The target is the type VI secretion system amidase effector protein Tae4, from Pseudomonadota.

Target sequence: MAIPFQTLQLNYPSSNPGSMRYVSRESLFKEIGWDEFLDNNNYANTCAIRVSLAMLKSGLSLSNGSHRVLDGKLQGKRIEVNMRKLANRIEQSGQFAKAERYTQDIYAHVRGRSGIIAFFNIPGYSGGGHIDLLDGSAPYMRCESDCYHSQEVWFWPMR

Starting minibinder sequence: MSPYEQFIEYAVKKYLEPNGISADAFRRAMMNGDAELLERLMRELAKKSPKDHRSVLRMVAVVDEGAPGQVALRLLEEFFG

All structures and binding outcomes here are predictions drawn from modelled interfaces, and none was measured.

## Mutant 1: A61I

The A61I swap, in helix 4 of the binder, lowered predicted affinity relative to the starting design, which served as the reference. Ala61 had made a backbone hydrogen bond to the target's Arg68. Ile61 leaned against the target's Leu70, but that hydrogen bond disappeared. So did the bond from binder Gln6 to target Asn42 and the contact between binder Leu73 and Arg68. Losses spread this widely suggest that the bulky, branched side chain shifted how the binder sat. The swap was dropped.

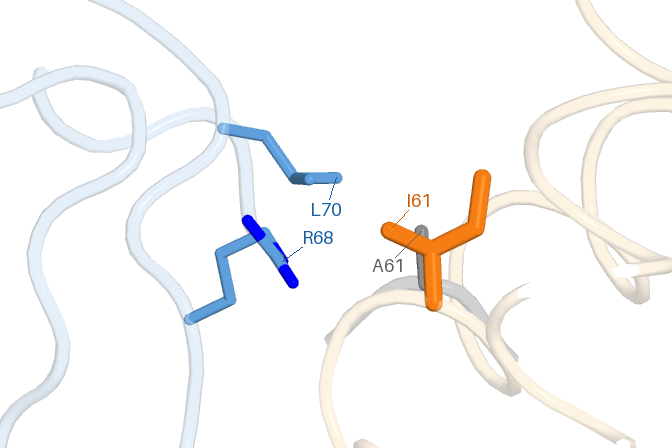
A61I near the target's Arg68 and Leu70, with the old side chain in gray, the new one in orange and target residues in blue. Throughout, dashed lines are the polar contacts of just the one model drawn; only those that persist from model to model count as bonds in the text.

## Mutant 2: V62M

V62M, at the next position in helix 4, was predicted to destabilize the complex strongly. Val62 had nestled among the target's Trp34, Phe37, His67 and Leu70, while its backbone hydrogen-bonded to the backbone of Arg68. Met62 kept that bond and the aromatic neighbours but lost Leu70, and binder Phe7 came into contact with Phe37. Methionine is hydrophobic too, so the likely problem was shape, with a long chain fitting poorly where a compact, branched one had been. Valine stayed.

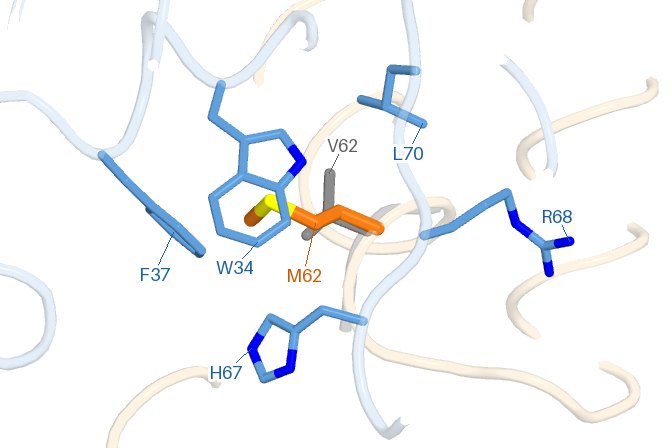
V62M among the target's Trp34, Phe37, His67, Arg68 and Leu70.

## Mutant 3: Q6E

With Q6E in helix 1, predicted affinity was essentially unchanged. Gln6 had hydrogen-bonded to Asn42 in a target loop, and Glu6 did the same. An asparagine amide can donate a hydrogen bond to either a neutral amide or a carboxylate, which probably explains why the added charge mattered so little. The reference kept Gln6.

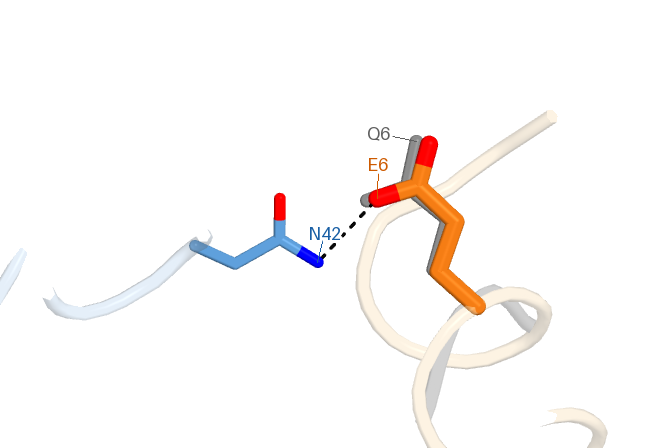
Q6E beside the target's Asn42.

## Mutant 4: V62Y

Putting tyrosine into helix 4 with V62Y gave a much lower predicted affinity. The mutant could not be placed on the target with confidence, so there were no reliable new contacts to compare with those of valine. A plausible reading is that a rigid phenol ring could not be accommodated among the target's Trp34, Phe37, His67 and Leu70 while the binder backbone stayed close to Arg68. The swap was discarded.

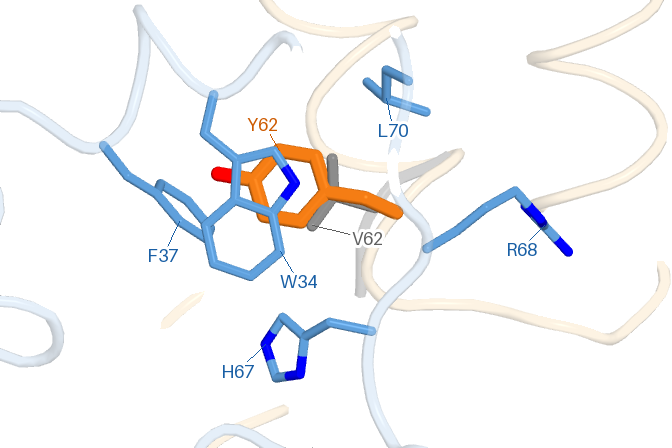
V62Y with the target's Trp34, Phe37, His67, Arg68 and Leu70.

## Mutant 5: A61G

A61G was predicted to destabilize the complex. Gly61 still made the backbone hydrogen bond to the target's Arg68, so the contacts did not explain the decline. Glycine is flexible and a poor helix former, and it may have loosened the part of helix 4 that meets the target. Taken with the isoleucine result, this suggested that position 61 needed a small residue that also supports a helix. Alanine was retained.

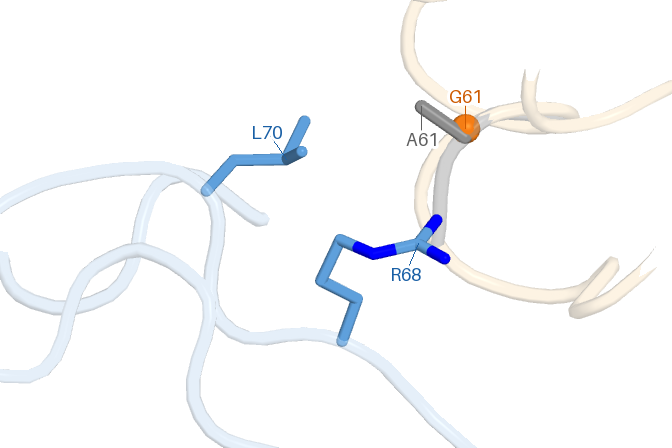
A61G near the target's Arg68 and Leu70.

## Mutant 6: Q70D

The Q70D swap in helix 5 made no appreciable difference to predicted affinity. The binder's Gln70 had only grazed the target's Arg68, and Asp70 made no lasting contact with the target. An acid near an arginine can form a salt bridge, but aspartate is shorter than glutamine and presumably could not reach. The reference was left as it was.

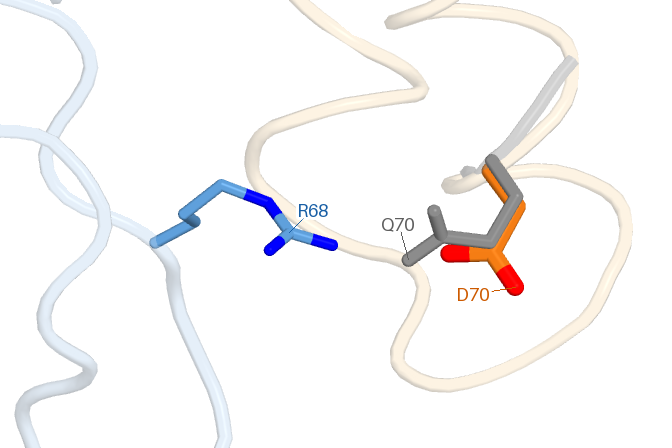
Q70D near the target's Arg68.

## Mutant 7: V62L

Predicted affinity fell steeply with V62L. The well-defined seat of Val62 among the target's Trp34, Phe37, His67 and Leu70 gave way to a model with no dependable binding orientation. Leucine is only one carbon larger than valine, but it branches farther from the backbone and so puts its bulk in a different place. Even this conservative swap seemed to exceed what the pocket could take, and it was not kept.

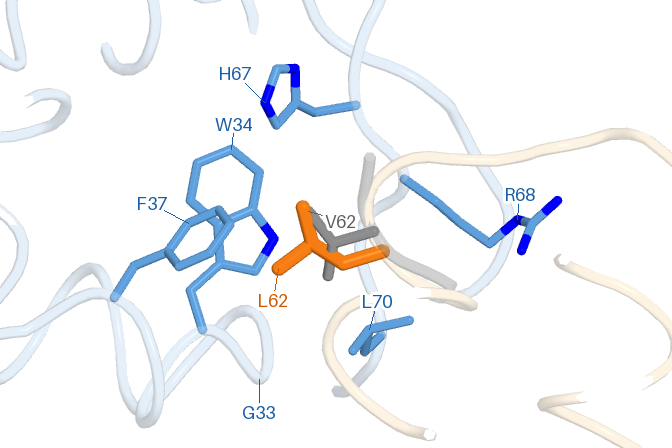
V62L with the target's Gly33, Trp34, Phe37, His67, Arg68 and Leu70.

## Mutant 8: S55V

For S55V, earlier in helix 4, predicted affinity was lower than for the reference. Ser55 had lain against the target's Glu36 and hydrogen-bonded to it. Val55 kept the contact without the hydrogen bond, and the binder's Arg54 picked up a salt bridge with Glu36. The missing bond was not necessarily the cause, since the swap also pressed a larger, branched, nonpolar group against a carboxylate. That may have crowded Glu36 or shielded it from water. Serine remained.

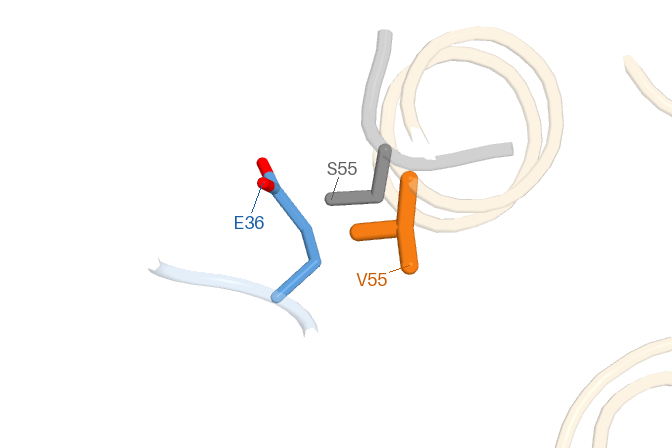
S55V beside the target's Glu36.

## Mutant 9: V62T

V62T was predicted to destabilize the complex, though less severely than the larger replacements at this position. Thr62 preserved the backbone bond to the target's Arg68 and the contacts with Trp34, Phe37 and His67, but no longer met Leu70. Threonine has nearly the shape of valine, with a hydroxyl in place of one methyl. The matching shape probably limited the damage, while the polar group was poorly suited to a largely nonpolar pocket. The reference kept valine.

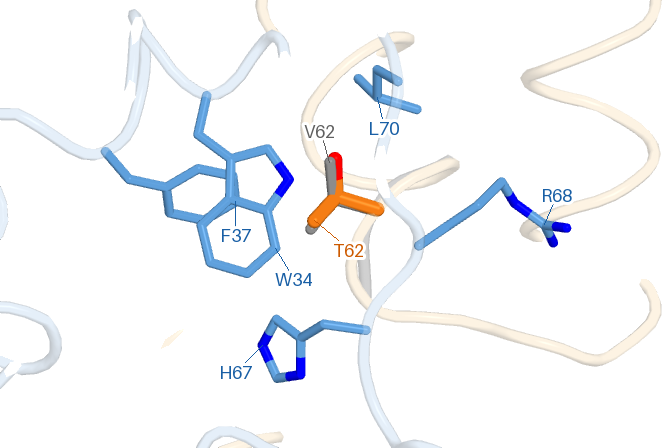
V62T among the target's Trp34, Phe37, His67, Arg68 and Leu70.

## Mutant 10: E65Q

E65Q, in the loop after helix 4, was predicted to stabilize the complex. Glu65 had rested against the target's Arg78 and formed a salt bridge with it. Gln65 gave up the salt bridge but stayed in touch with Arg78. It also settled against the target's Ser66 and Arg68, hydrogen-bonding to Arg68 and to the Ser66 backbone.

Exposed salt bridges are often worth little because water competes for both partners. A neutral side chain is cheaper to take out of water, and this may have let it lie more closely along the target's strand. This mutant became the reference.

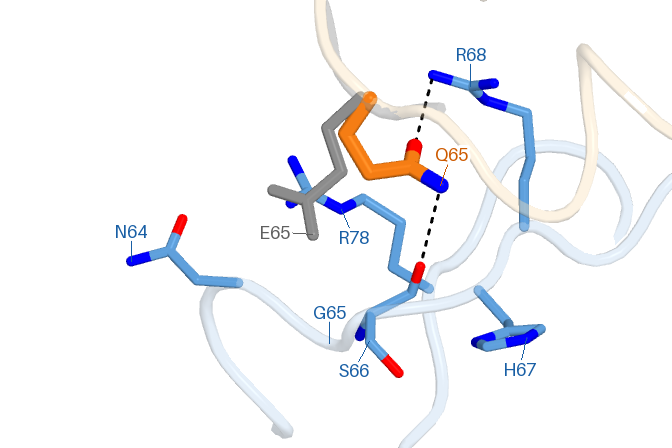
E65Q with the target's Ser66, His67, Arg68 and Arg78.

## Mutant 11: S49N

Against the new reference, S49N left predicted affinity about level. Neither Ser49 nor Asn49, in a binder loop, made a persistent contact with the target. Trading one small polar residue for another away from the interface had little to act on, and the swap was not carried forward.

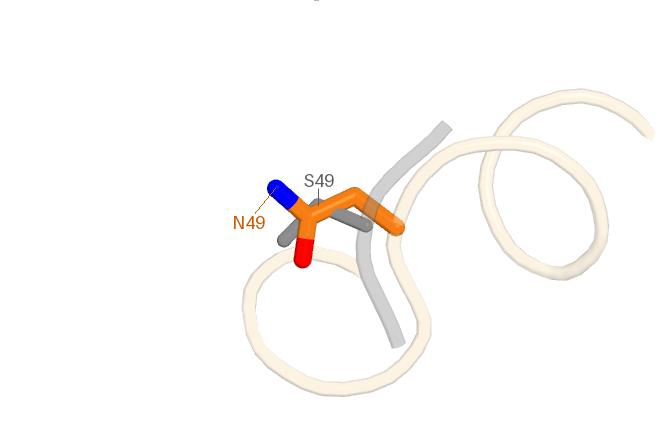
S49N, with no target residue close enough to be drawn.

## Mutant 12: F7D

Predicted affinity was higher with F7D, a swap in helix 1. Phe7 had made no consistent contact with the target in the reference, whereas Asp7 sat against the target's Tyr43 and hydrogen-bonded to it. A carboxylate is a good acceptor for a tyrosine hydroxyl, something a phenyl ring cannot match. The gain probably came from replacing a large hydrophobic group that did little for the interface with a short polar one that had a partner. The design carrying both E65Q and F7D became the reference.

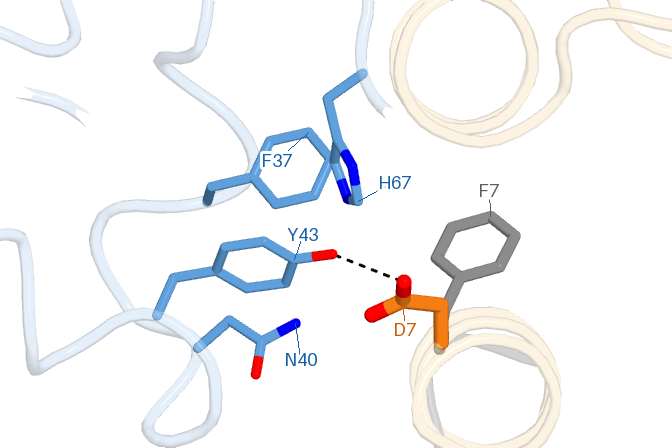
F7D with the target's Phe37, Asn40, Tyr43 and His67.

## Mutant 13: Y10N

Y10N, a turn farther along helix 1, was predicted to neither stabilize nor destabilize the complex. Tyr10 had leaned on the target's Asn40, which the smaller Asn10 only brushed. Meanwhile the target's Asn42 gained hydrogen bonds from the backbone of binder Pro3 and from Asp7. Either these offset the lost ring contact or that contact had been worth little. The reference kept Tyr10.

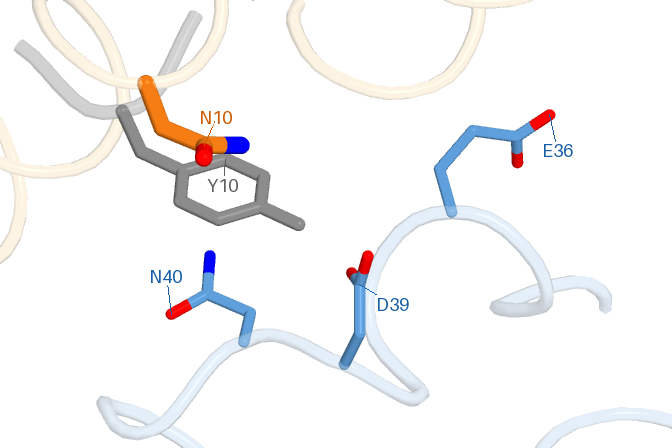
Y10N near the target's Glu36, Asp39 and Asn40.

## Mutant 14: Q65M

After the Q65M swap, predicted affinity stayed close to that of the reference. Met65 lost the hydrogen bonds that glutamine had made to the target's Arg68 and Ser66 backbone, but it stretched across Ser66, His67, Arg68 and Arg78. The backbone of binder Asp64 also gained a hydrogen bond to Arg68. Glutamine's own hydrogen bonds were therefore replaceable. What it shared with methionine was a fairly long, uncharged side chain able to lie along this strand, and that may be why both did better than glutamate. Gln65 stayed.

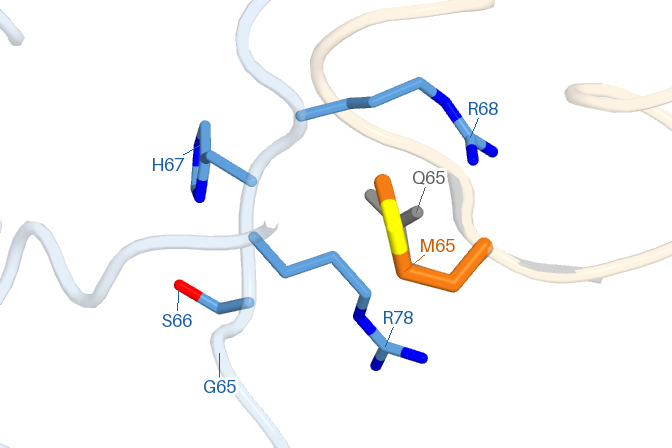
Q65M with the target's Ser66, His67, Arg68 and Arg78.

## Mutant 15: S55A

S55A had no clear effect on predicted affinity. Ala55 could not make serine's hydrogen bond to the target's Glu36 and hardly reached that residue, while binder Arg54 formed a salt bridge with it. The valine mutant, made on an earlier reference, had lost the same bond and gained the same salt bridge, yet fared worse. The comparison pointed to valine's bulk or branching as the trouble and suggested that the hydroxyl was dispensable. The swap was not adopted.

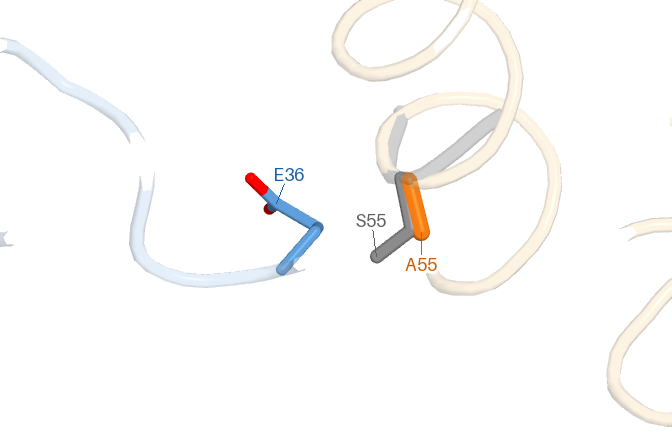
S55A beside the target's Glu36.

## Mutant 16: Q6N

Shortening the side chain with Q6N left predicted affinity much the same. In this reference, Gln6 both lay against the target's Asn42 and hydrogen-bonded to it. Asn6 made only a glancing contact. Since the bond could go at no evident cost, it was probably a minor contributor at the edge of the interface. Glutamine was retained.

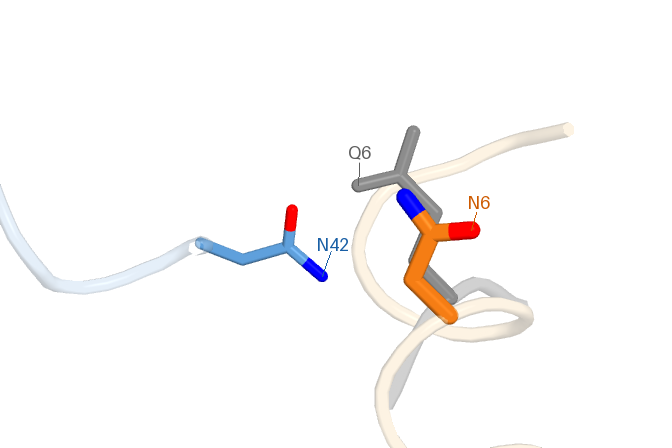
Q6N beside the target's Asn42.

## Mutant 17: Q6S

The Q6S mutant roughly matched the reference in predicted affinity. Ser6 hydrogen-bonded to the target's Asn42, although it lacked glutamine's broader contact with that residue. Glutamate, asparagine and serine had each been neutral here, so the position appeared tolerant of polar side chains of different length and charge. The reference did not change.

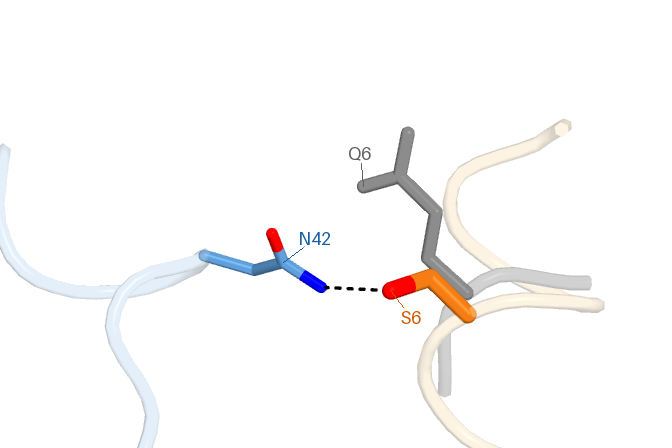
Q6S beside the target's Asn42.

## Mutant 18: V63L

With V63L in helix 4, the predicted stability of the complex held steady. Val63 had touched the target's Phe37, and Leu63 reached His67 as well. The backbone of binder Asp64 also formed a hydrogen bond to the target's Arg68, but these additions brought no net gain. The same valine-to-leucine swap had been very costly at position 62, which suggests that position 63 lay on the pocket's rim, with room to spare. Val63 stayed.

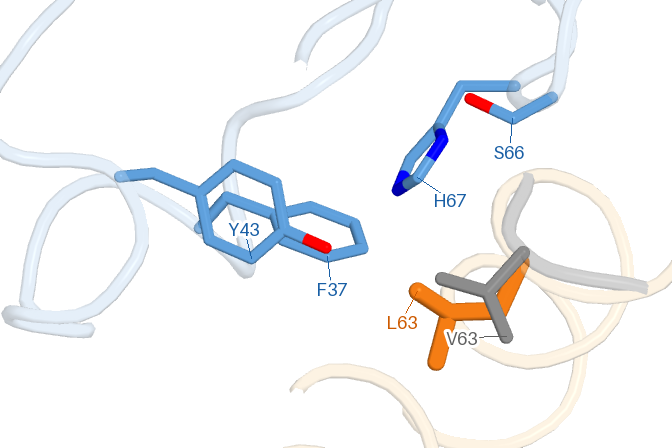
V63L with the target's Phe37, Tyr43, Ser66 and His67.

## Mutant 19: V62W

V62W gave a far lower predicted affinity than the reference. Trp62 kept valine's contacts with the target's Trp34, Phe37, His67 and Leu70 and the backbone bond to Arg68, and it extended to Tyr43. New hydrogen bonds linked binder Tyr10 to target Asp39 and the binder's Asp64 backbone to Arg68.

However, binder residues Gln6, Ser55 and Val63 lost their close packing with the target's Asn42, Glu36 and Phe37, respectively. The large indole probably wedged the surrounding surfaces apart. Because this mutant touched Leu70 and still did badly, overall fit seemed a better explanation of the position 62 results than any single contact. The swap was discarded.

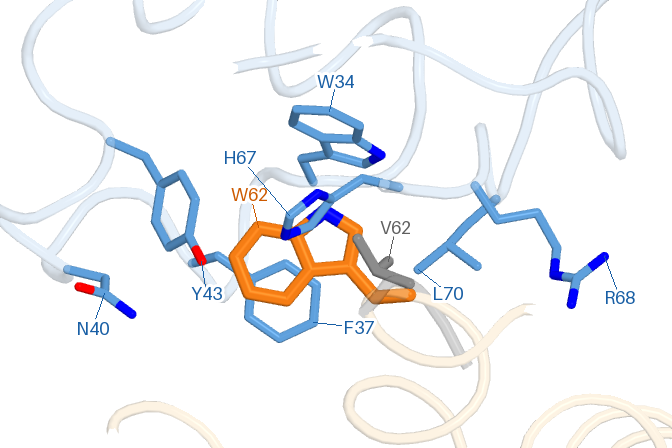
V62W among the target's Trp34, Phe37, Tyr43, His67, Arg68 and Leu70.

## The final design

The best design carried E65Q and F7D. Its predicted affinity was much higher than that of the starting design, and its interface was modelled with confidence.

Final sequence: MSPYEQDIEYAVKKYLEPNGISADAFRRAMMNGDAELLERLMRELAKKSPKDHRSVLRMVAVVDQGAPGQVALRLLEEFFG

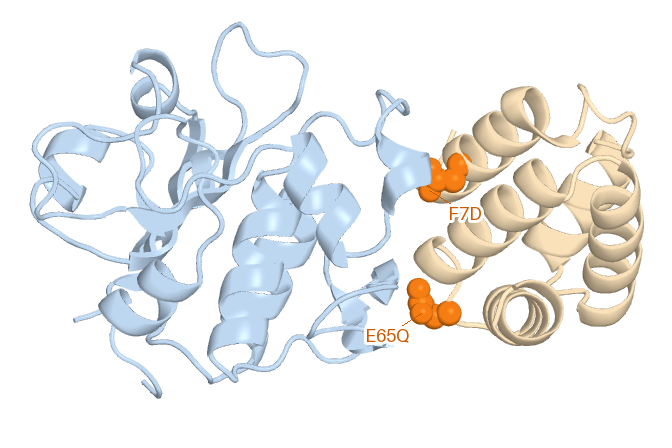
The final complex, with the target in pale blue, the binder in pale orange and the side chains changed by F7D and E65Q as orange spheres.

## What Tae4 wants from a binder

The predictions favored an interface centered on binder helix 4, with valine at position 62 in the pocket formed by the target's Trp34, Phe37, His67 and Leu70. Every larger residue tried there was heavily penalized, and polar threonine also lost ground. The backbones of positions 61 and 62 hydrogen-bonded to the target's Arg68, and alanine suited position 61 better than glycine or isoleucine. Position 55, facing the target's Glu36, was best kept small, as serine or alanine, while position 63 accepted valine or leucine.

The binder's Arg58 formed salt bridges with the target's Glu36 and Asp71 and hydrogen-bonded to the Gly33 backbone. Binder Met59 met target Phe37, and binder Leu73 met target Arg68. None of these binder residues was varied, so their importance is inferred from contacts alone.

Around that core, the predictions favored uncharged glutamine or methionine at position 65, lying along the target's Ser66 and Arg68, and aspartate at position 7, paired with the target's Tyr43. Binder positions 6, 10, 49 and 70 were indifferent to the polar swaps tried. The models argued against adding bulk at positions 55, 61 and 62, and against assuming that a salt bridge or an extra contact means a better fit.